# Substitutions in an antibody Fv against an SCP2 domain

The target is an SCP2 domain-containing protein from unclassified Spirochaetota, possibly a single domain of it.

Target (residues unprefixed): MKFKLLLYILGRKLIKKANSDAEFKKKVSEKNCVVQIKTADNKKGRYYTFSNGTVTSTGGIAQNPAVSLVWKDAKTAFDAMKSGKTMEALQNGSLKLEGDGATALWFAGIAKEAK

Starting Fv (heavy chain H:, light chain L:, each numbered sequentially): VH: QVQLVQSGAEVKKPGSSVKVSCKASGGTLSYYVISWVRQAPGQGLEWMGWIFAYFGKINYAQKFQGRVIITADESSNTAYMELNSLKSEDTAVYYCAKASSRIKFNNDITPILYFDIWGQGTMVTVSS VL: DIVLTQTPLSLPVSLGDQASISCRSSQSLVNSDGDTMLHWYLQKPGQSPKLLIYKASNRFSGVPDRFSGSGSGTDFTLKISRVEAEDLGVYFCSQGVNGKSVTFGAGTKLELK

This is the structural model for those sequences.
Amino acid sequence: MKFKLLLYILGRKLIKKANSDAEFKKKVSEKNCVVQIKTADNKKGRYYTFSNGTVTSTGGIAQNPAVSLVWKDAKTAFDAMKSGKTMEALQNGSLKLEGDGATALWFAGIAKEAK
Amino acid sequence: QVQLVQSGAEVKKPGSSVKVSCKASGGTLSYYVISWVRQAPGQGLEWMGWIFAYFGKINYAQKFQGRVIITADESSNTAYMELNSLKSEDTAVYYCAKASSRIKFNNDITPILYFDIWGQGTMVTVSS
Amino acid sequence: DIVLTQTPLSLPVSLGDQASISCRSSQSLVNSDGDTMLHWYLQKPGQSPKLLIYKASNRFSGVPDRFSGSGSGTDFTLKISRVEAEDLGVYFCSQGVNGKSVTFGAGTKLELK
Repeated sequence: MKFKLLLYILGRKLIKKANSDAEFKKKVSEKNCVVQIKTADNKKGRYYTFSNGTVTSTGGIAQNPAVSLVWKDAKTAFDAMKSGKTMEALQNGSLKLEGDGATALWFAGIAKEAK
Repeated sequence: QVQLVQSGAEVKKPGSSVKVSCKASGGTLSYYVISWVRQAPGQGLEWMGWIFAYFGKINYAQKFQGRVIITADESSNTAYMELNSLKSEDTAVYYCAKASSRIKFNNDITPILYFDIWGQGTMVTVSS
Repeated sequence: DIVLTQTPLSLPVSLGDQASISCRSSQSLVNSDGDTMLHWYLQKPGQSPKLLIYKASNRFSGVPDRFSGSGSGTDFTLKISRVEAEDLGVYFCSQGVNGKSVTFGAGTKLELK
């Protein structure tokens, strides 16, 4: 519940900032891709679609994302994302990246800026 | 798509240093592993080192350890390779190249080292 | 250091021939994930190297299907089913199995008879 809500709120913030801040929209326009955040068991997730500066947010699991941010479980994900400790989670294996690593780093940057 | 454009040809004297630049466009350089590879005239490819600026990681080939300095400047989106104490044997074309961005991160951040984008090369001639 | 030995060093061909280039490694190129970290590049005269094959057998985007890579562990082959003029140049194998260092083979020059 808390993890799914956090991913939903992130989608809302990305969409709102892309619609209200021209410099942010430029950064969002750099990629046409799908970025997914999910649990390793594939039971909880959300994916964000970036297309020509437009952001959409969809609950569930994408088939062919450019990159997936894969959390060990929802509680670990919520605690790390809430406390801003995603880099530590990557280093200790609680978070894994599958796919295009550069797109994941780009996404992390725009997500931080959207807060 | 990422492109890499390098600085122009240089002529240097033995004992001096050279600093070659590699400017990225179409992407943020620090999100990629940037590698330096040289090729002496009529010879093969020789890897010198790489930088992954986002994580602050650098690895040098043993042959160049102590003579080569690889850096990156995020504000100019540019990587640099500086080679010190130049000898005539250092006459070569110097390339920068981008490694594949398909990476799995875990406790050890381990890049996948095949180079899908190359700069145009920079000729460095060392002669007296 | 892992040594890559390419044979032959020079391979004269006629257009339309099948060509085969060998790369042999002093150590296994299979990493801890089970991936084979052997790659092939073509350098045409006056140009930068270009990636052809990654992870032993995967064609890079835009590479014609007449190129194929195969092999396992320490013994690898690049094949060109029908050599075209644009295929002439020097072929290099490379490895990056430990994720830290890179080595290249000495190269194989594909040239007209």

All structures and outcomes here are computed predictions, untested by experiment.

## The heavy-chain loops and the helix at Gly101

What is the verdict on H:I58T, H:S101F and H:T110V? Beneficial, as predicted. H:Phe101 gives up the serine's hydrogen bond to Asp100 but keeps the backbone bond to Gly101, and its packing extends from Ala102 to Gly101 and Leu105. A ring plausibly suits this nonpolar patch, although it cannot take sole credit.

Neither of the other two positions has a steady target contact, before or after. The pose also shifts: H:Tyr32 gains a hydrogen bond to Lys31, H:Ser100 bonds to Asp100 and the Ala102 backbone, and H:Tyr31, H:Phe52 and H:Phe55 lose some packing. This mutant becomes the baseline.

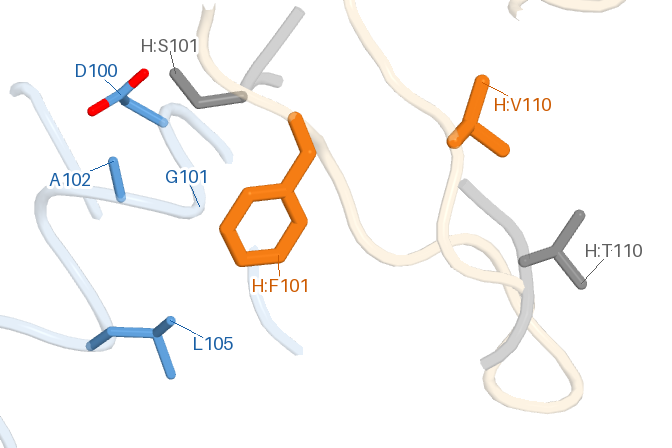
H:S101F and H:T110V, with old side chains in gray, new ones in orange, and target residues Asp100, Gly101, Ala102 and Leu105 in blue. Each close-up shows one of several predicted models, with close polar atoms joined by dashes; only those that persist from model to model count as bonds in the text.

Is a mutant with H:Y32R, H:Y54F and H:F101S expected to keep, gain or lose binding? It is likely to lose a great deal. No reliable pose emerges, so only the old contacts offer clues. H:Tyr32 bonds to Lys31, where an arginine might meet charge repulsion, while H:Tyr54 and H:Phe101 both lie against Leu105. The first of these two loses only a hydroxyl, the second its whole ring. The baseline stays.

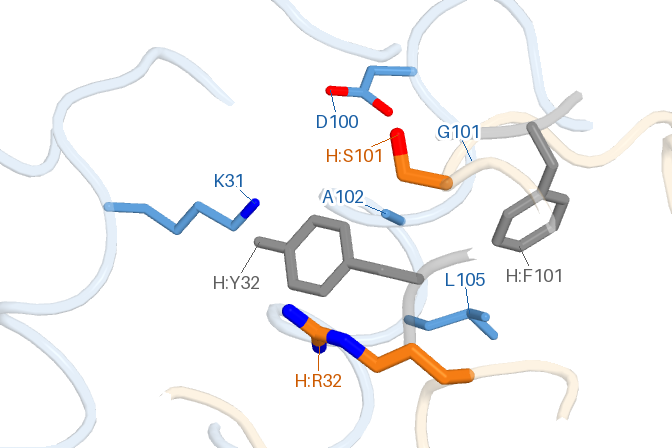
H:F101S and H:Y32R, shown with Lys31, Gly101, Ala102 and Leu105.

If H:F55Y, H:S100N, H:F105R and H:D108S went into the binder, would the complex be more or less stable? More stable, in the model. H:Arg105 forms a salt bridge with Glu98, where the phenylalanine has no lasting contact. H:Asn100 preserves the serine's bonds to Asp100 and the Ala102 backbone, H:Tyr55 now grazes Leu105, and H:Ser108, like the aspartate, has no steady partner.

Nearby, H:Ile103 gains a backbone bond to Gly99 and packing against Gly101, and H:Asn107 bonds to the Leu95 backbone, though H:Phe101 loses its packing against Ala102. The added polar contacts may explain the gain. All four substitutions enter the baseline.

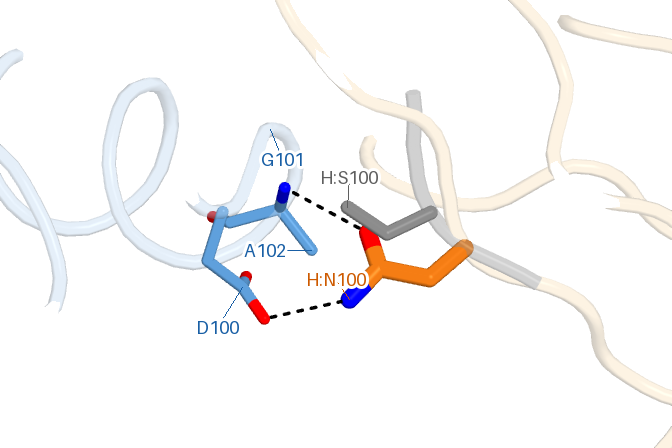
H:S100N beside Asp100, Gly101 and Ala102.

## CDR-H1 and CDR-H2

If we swap in H:T28K, H:Y31I and H:Y32G, does the binder hold on any differently? Yes, its predicted hold is much weaker, and its placement becomes uncertain. In the baseline, H:Thr28 only brushes Glu30, but H:Tyr31 covers Ala102, Leu105 and Trp106, and H:Tyr32 reaches Lys31 and Ala102. Removing both rings probably costs more than a lysine near Glu30 could repay. The mutant is dropped.

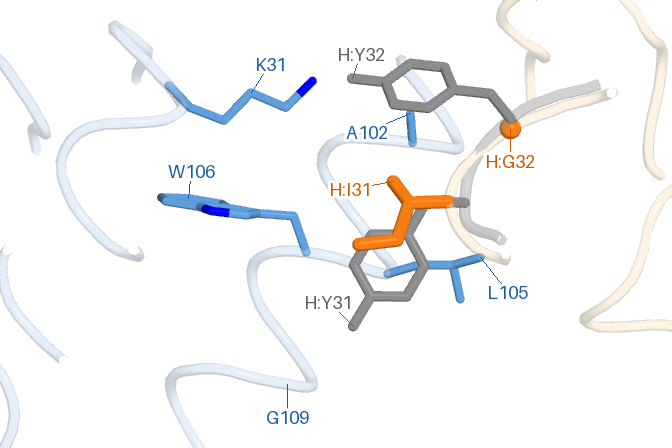
H:Y31I and H:Y32G with Lys31, Ala102, Leu105 and Trp106.

And the verdict on H:F52L, H:I112L and L:V102A? Computed to be beneficial. None of these positions makes steady contact with the target, with either side chain. The visible change is that H:Tyr55 settles against Leu105. A smaller neighbour at H:52 might give it room, but the contacts explain little of the gain. The three substitutions join the baseline.

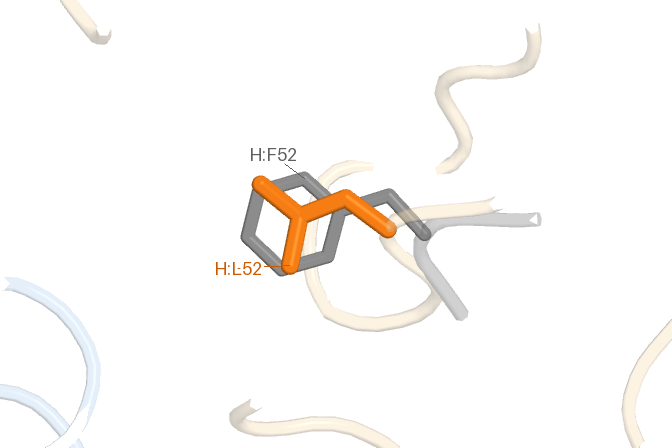
H:F52L, with no target residue near enough to draw.

## The rings around Ala102 and Leu105

Should we expect H:G26S, H:F101T and H:N106Y to keep, gain or lose binding? A large loss is predicted. H:Thr101 retains the backbone bond to Gly101 but lacks the ring's packing against Gly101 and Leu105, and H:Ser26 loses the glycine's faint touch on Glu30. New contacts from H:Tyr106 to Lys96 and from H:Tyr31 to Ala102 do not compensate. This suggests that the backbone bond alone is insufficient at H:101, and the baseline stands.

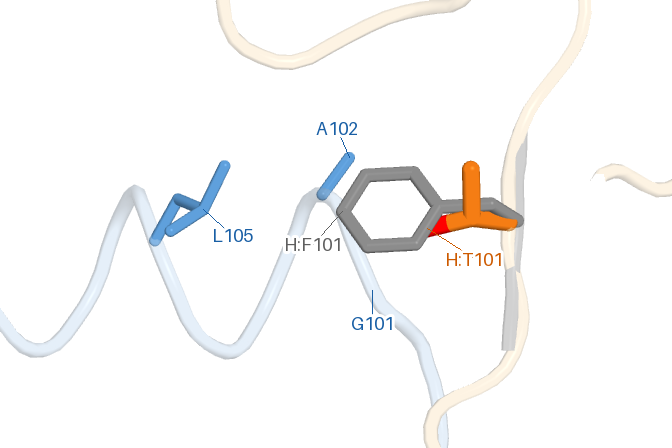
H:F101T next to Gly101, Ala102 and Leu105.

Would H:Y31F, H:Y55V, H:I103R and H:K104F make the complex more or less stable? Far less stable, by prediction, with no dependable pose. The baseline's H:Ile103 rests against Leu97 and Gly101 and pairs with the Gly99 backbone, a setting that may not suit a long, charged arginine. Both replaced tyrosines contact Leu105, whereas H:Lys104 merely skims Leu97. The blame cannot be divided among the four, and none is kept.

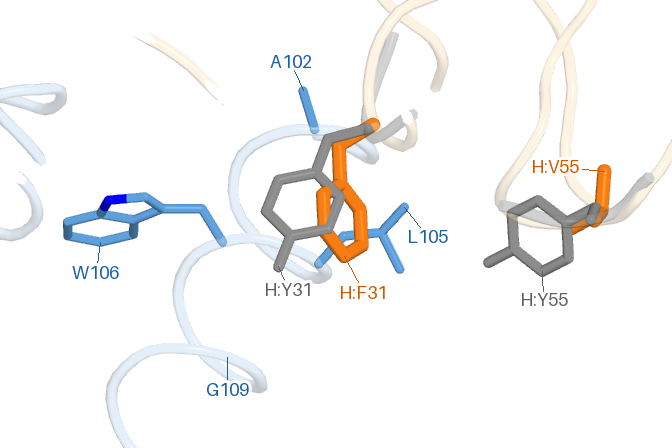
H:Y31F and H:Y55V laid onto the baseline pose, with Ala102, Leu105, Trp106 and Gly109.

With H:T58I, H:F101K, H:N106D and L:F60A swapped in, does the grip change? Yes, the modelled grip weakens sharply, and no clear binding position is found. Of the four original residues, only H:Phe101 steadily touches the target. Lysine would bring a charge to the nonpolar surface of Gly101 and Leu105, which makes it the likeliest cause, though indirect effects of the others remain possible. The baseline is unchanged.

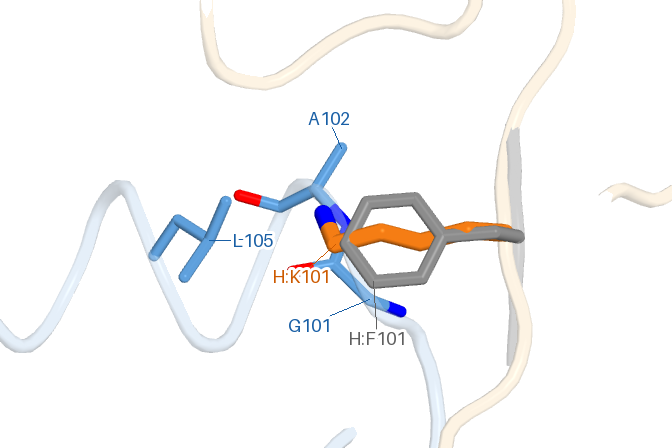
H:F101K laid onto the baseline pose, beside Gly101, Ala102 and Leu105.

What verdict do H:Y32L, H:Y55L and H:N106Y receive? Strongly detrimental, in the prediction. With no hydroxyl, H:Leu32 cannot make the tyrosine's bond to Lys31, and it scarcely reaches Ala102. H:Leu55 loses contact with Leu105, H:Tyr106 finds no steady partner this time, and the backbone bond from H:Ile103 to Gly99 disappears. Hydrophobicity alone seems a poor replacement for the tyrosines' reach and polar tips, and the mutant is set aside.

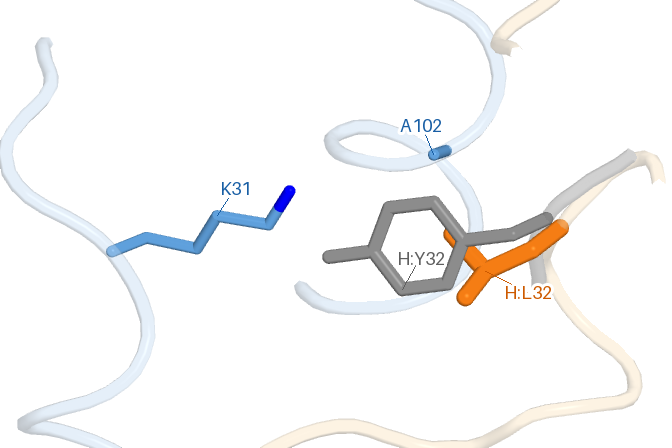
H:Y32L with Lys31 and Ala102.

## CDR-H3 along Leu97 to Gly101

Is binding likely to be kept, gained or lost with H:Y31N, H:Y54M, H:I103L and H:R105A? Much of it is expected to be lost, and the pose is too uncertain to read. Two rings that lie against Leu105 are removed, including the one that meets Trp106. Leucine at H:103 stays nonpolar but branches differently, which could alter the fit at Leu97 and Gly101. In this baseline H:Arg105 only brushes Leu97, so its earlier salt bridge is not a sound explanation. Nothing carries forward.

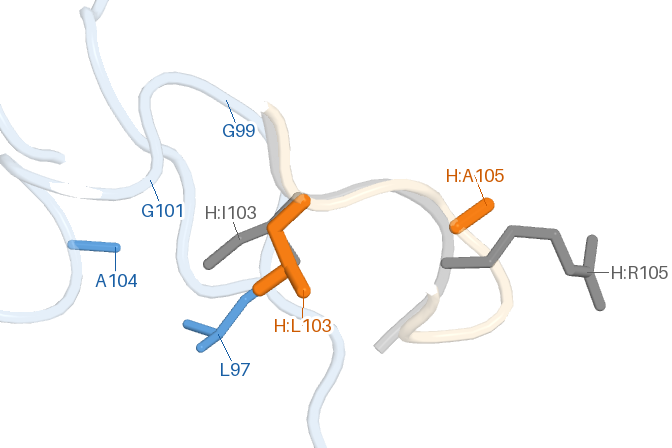
H:I103L and H:R105A laid onto the baseline pose, with Leu97, Gly99, Gly101 and Ala104.

If the binder took H:Y54F, H:F101I and H:I103W, would stability rise or fall? The complex is predicted to be much less stable, and it has no trustworthy pose. All three new residues are hydrophobic, so shape may be the problem. Isoleucine lacks the flat face that H:Phe101 offers Gly101 and Leu105, and tryptophan may crowd the space H:Ile103 fills beside Leu97. The lost hydroxyl of H:Tyr54 could also matter. The baseline remains.

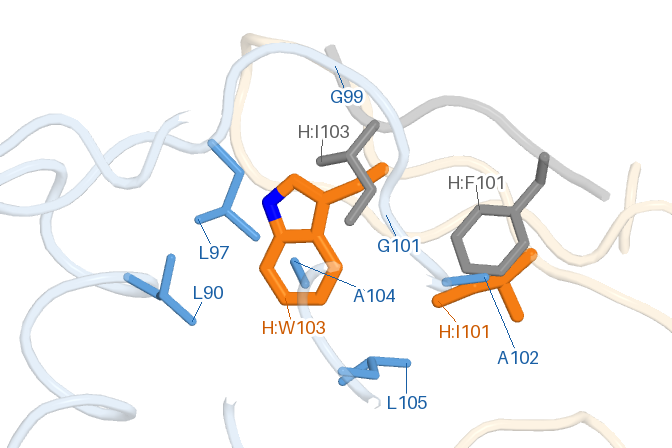
H:I103W and H:F101I among Leu90, Leu97, Gly99, Gly101 and Leu105.

Does the binder hold on differently with H:Y31D, H:N100V, H:F101P and H:N107D? Yes, it is computed to lose much of its hold, and cannot be placed with confidence. Valine's side chain cannot reproduce the hydrogen bonds of H:Asn100 to Asp100 and Ala102. Proline removes the aromatic ring and backbone NH at H:101, which may disturb the pairing with Gly101. Aspartates would put charges where H:Tyr31 meets Leu105 and Trp106 and where H:Asn107 grazes Leu90. Any of these could contribute, and all are discarded.

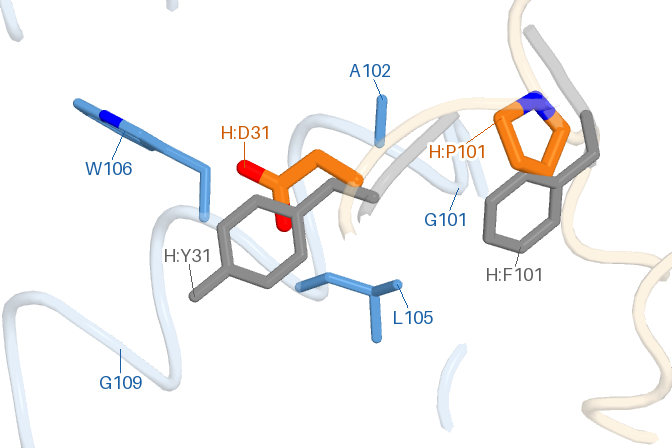
H:Y31D and H:F101P laid onto the baseline pose, with Gly101, Ala102, Leu105 and Trp106.

How are H:T58I, H:A99G, H:F101I and H:N106D judged? Highly detrimental to predicted binding. H:Ile101 still bonds to and touches Gly101, but no longer reaches Leu105, and H:Ile103 loses its backbone bond to Gly99. The other three positions have no steady contacts in either form, although glycine at H:99 could loosen the loop. The result again fits a preference for phenylalanine at H:101, and the baseline is retained.

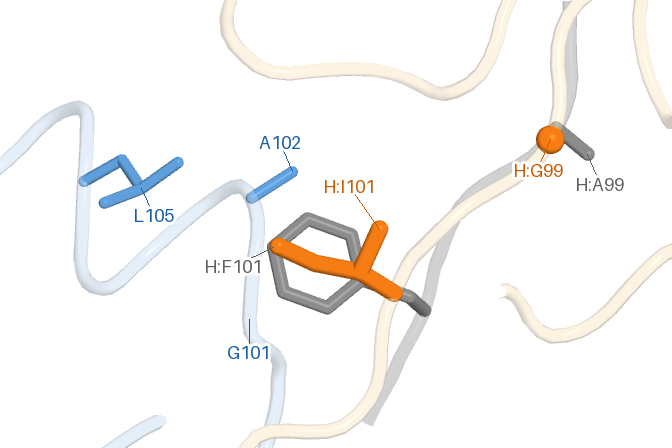
H:F101I and H:A99G with Gly101, Ala102 and Leu105.

## CDR-H3 and its neighbouring loops

Would a mutant carrying H:N106D, H:L112E and L:K100D keep, gain or lose binding? It is predicted to keep it, at about the same level. None of these sites engages the target steadily before or after, which may be why the extra negative charge is tolerated. This also makes H:N106D a less likely culprit in the earlier mutants that contain it. The baseline is not replaced.

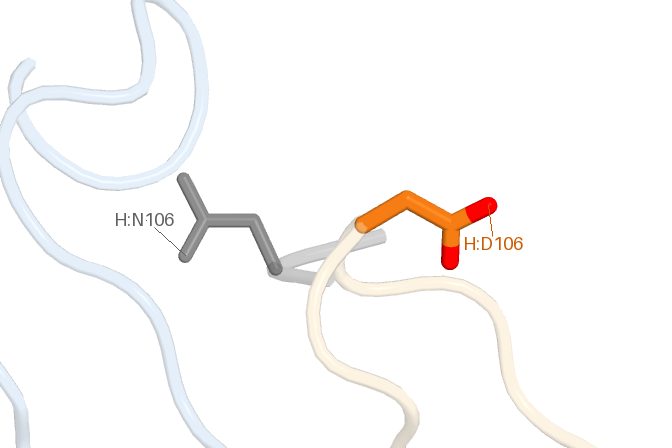
H:N106D, with the baseline binder laid onto the new pose and no target residue close enough to draw.

If H:Y55R, H:F101T, H:R102T and H:N107I went in, would the complex be more or less stable? Much less stable, as modelled, with no settled pose. H:Arg102 and H:Asn107 make only glancing contacts in the baseline, whereas H:Tyr55 and H:Phe101 both press against Leu105. Trading those rings for a charged side chain and a small polar one is the more plausible cause. These substitutions are left behind.

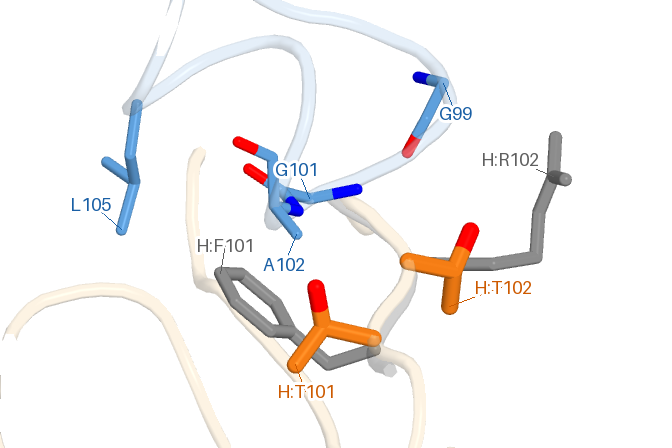
H:F101T and H:R102T laid onto the baseline pose, with Gly99, Gly101, Ala102 and Leu105.

If we swap in H:R102Y, L:D33N, L:M37L and L:S101T, is the hold any different? Not really; it is expected to be about the same. H:Tyr102 rests against Gly99, where arginine only brushes Gly99 and Gly101, but the closer contact brings no evident benefit. The light-chain positions remain without steady target contacts, and the baseline stays as it is.

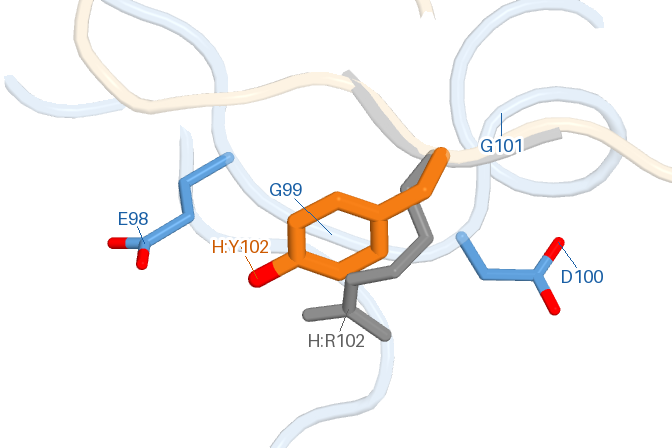
H:R102Y beside Glu98, Gly99, Asp100 and Gly101.

## The whole interface

Which design comes out best? It is the baseline carrying H:F52L, H:F55Y, H:I58T, H:S100N, H:S101F, H:F105R, H:D108S, H:T110V, H:I112L and L:V102A. It is predicted to be far better than the starting Fv, and its interface is modelled with confidence.

Its sequence is: VH: QVQLVQSGAEVKKPGSSVKVSCKASGGTLSYYVISWVRQAPGQGLEWMGWILAYYGKTNYAQKFQGRVIITADESSNTAYMELNSLKSEDTAVYYCAKANFRIKRNNSIVPLLYFDIWGQGTMVTVSS VL: DIVLTQTPLSLPVSLGDQASISCRSSQSLVNSDGDTMLHWYLQKPGQSPKLLIYKASNRFSGVPDRFSGSGSGTDFTLKISRVEAEDLGVYFCSQGVNGKSATFGAGTKLELK

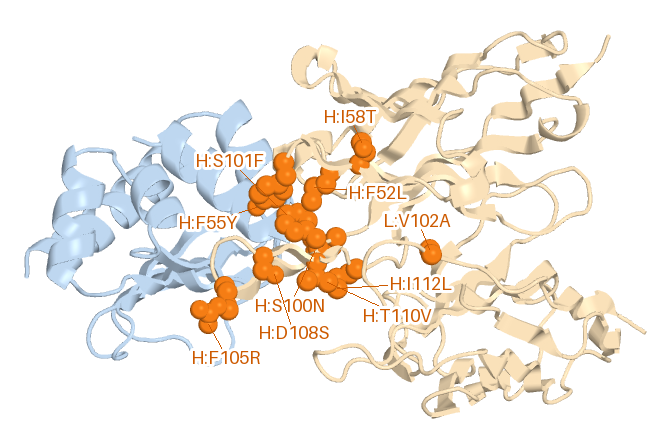
The whole final complex, with the target pale blue, the binder pale orange and side chains that differ from the start as orange spheres.

What does this target want from a binder? The predictions favor heavy-chain aromatic rings gathered around Leu105: H:Tyr31, which also meets Trp106, together with H:Tyr54, H:Tyr55 and H:Phe101. Beside them, they favor side chains able to form hydrogen bonds, with H:Tyr32 reaching Lys31 and H:Asn100 reaching Asp100 and the Ala102 backbone. CDR-H3 does best when its backbone pairs with the target's glycines, H:Phe101 with Gly101 and H:Ile103 with Gly99, while the compact nonpolar side chain of H:Ile103 lies against Leu97.

Because substitutions always come in groups, each position's preference is an inference. Still, every mutant that replaces H:Tyr31, H:Tyr32, H:Tyr54, H:Tyr55, H:Phe101 or H:Ile103 fares far worse. The predictions therefore favor avoiding charged, small or aliphatic replacements for those rings, keeping the shape of H:Ile103, and confining variation to more tolerant sites such as H:102, H:106, H:112 and the tested CDR-L1 and CDR-L3 positions.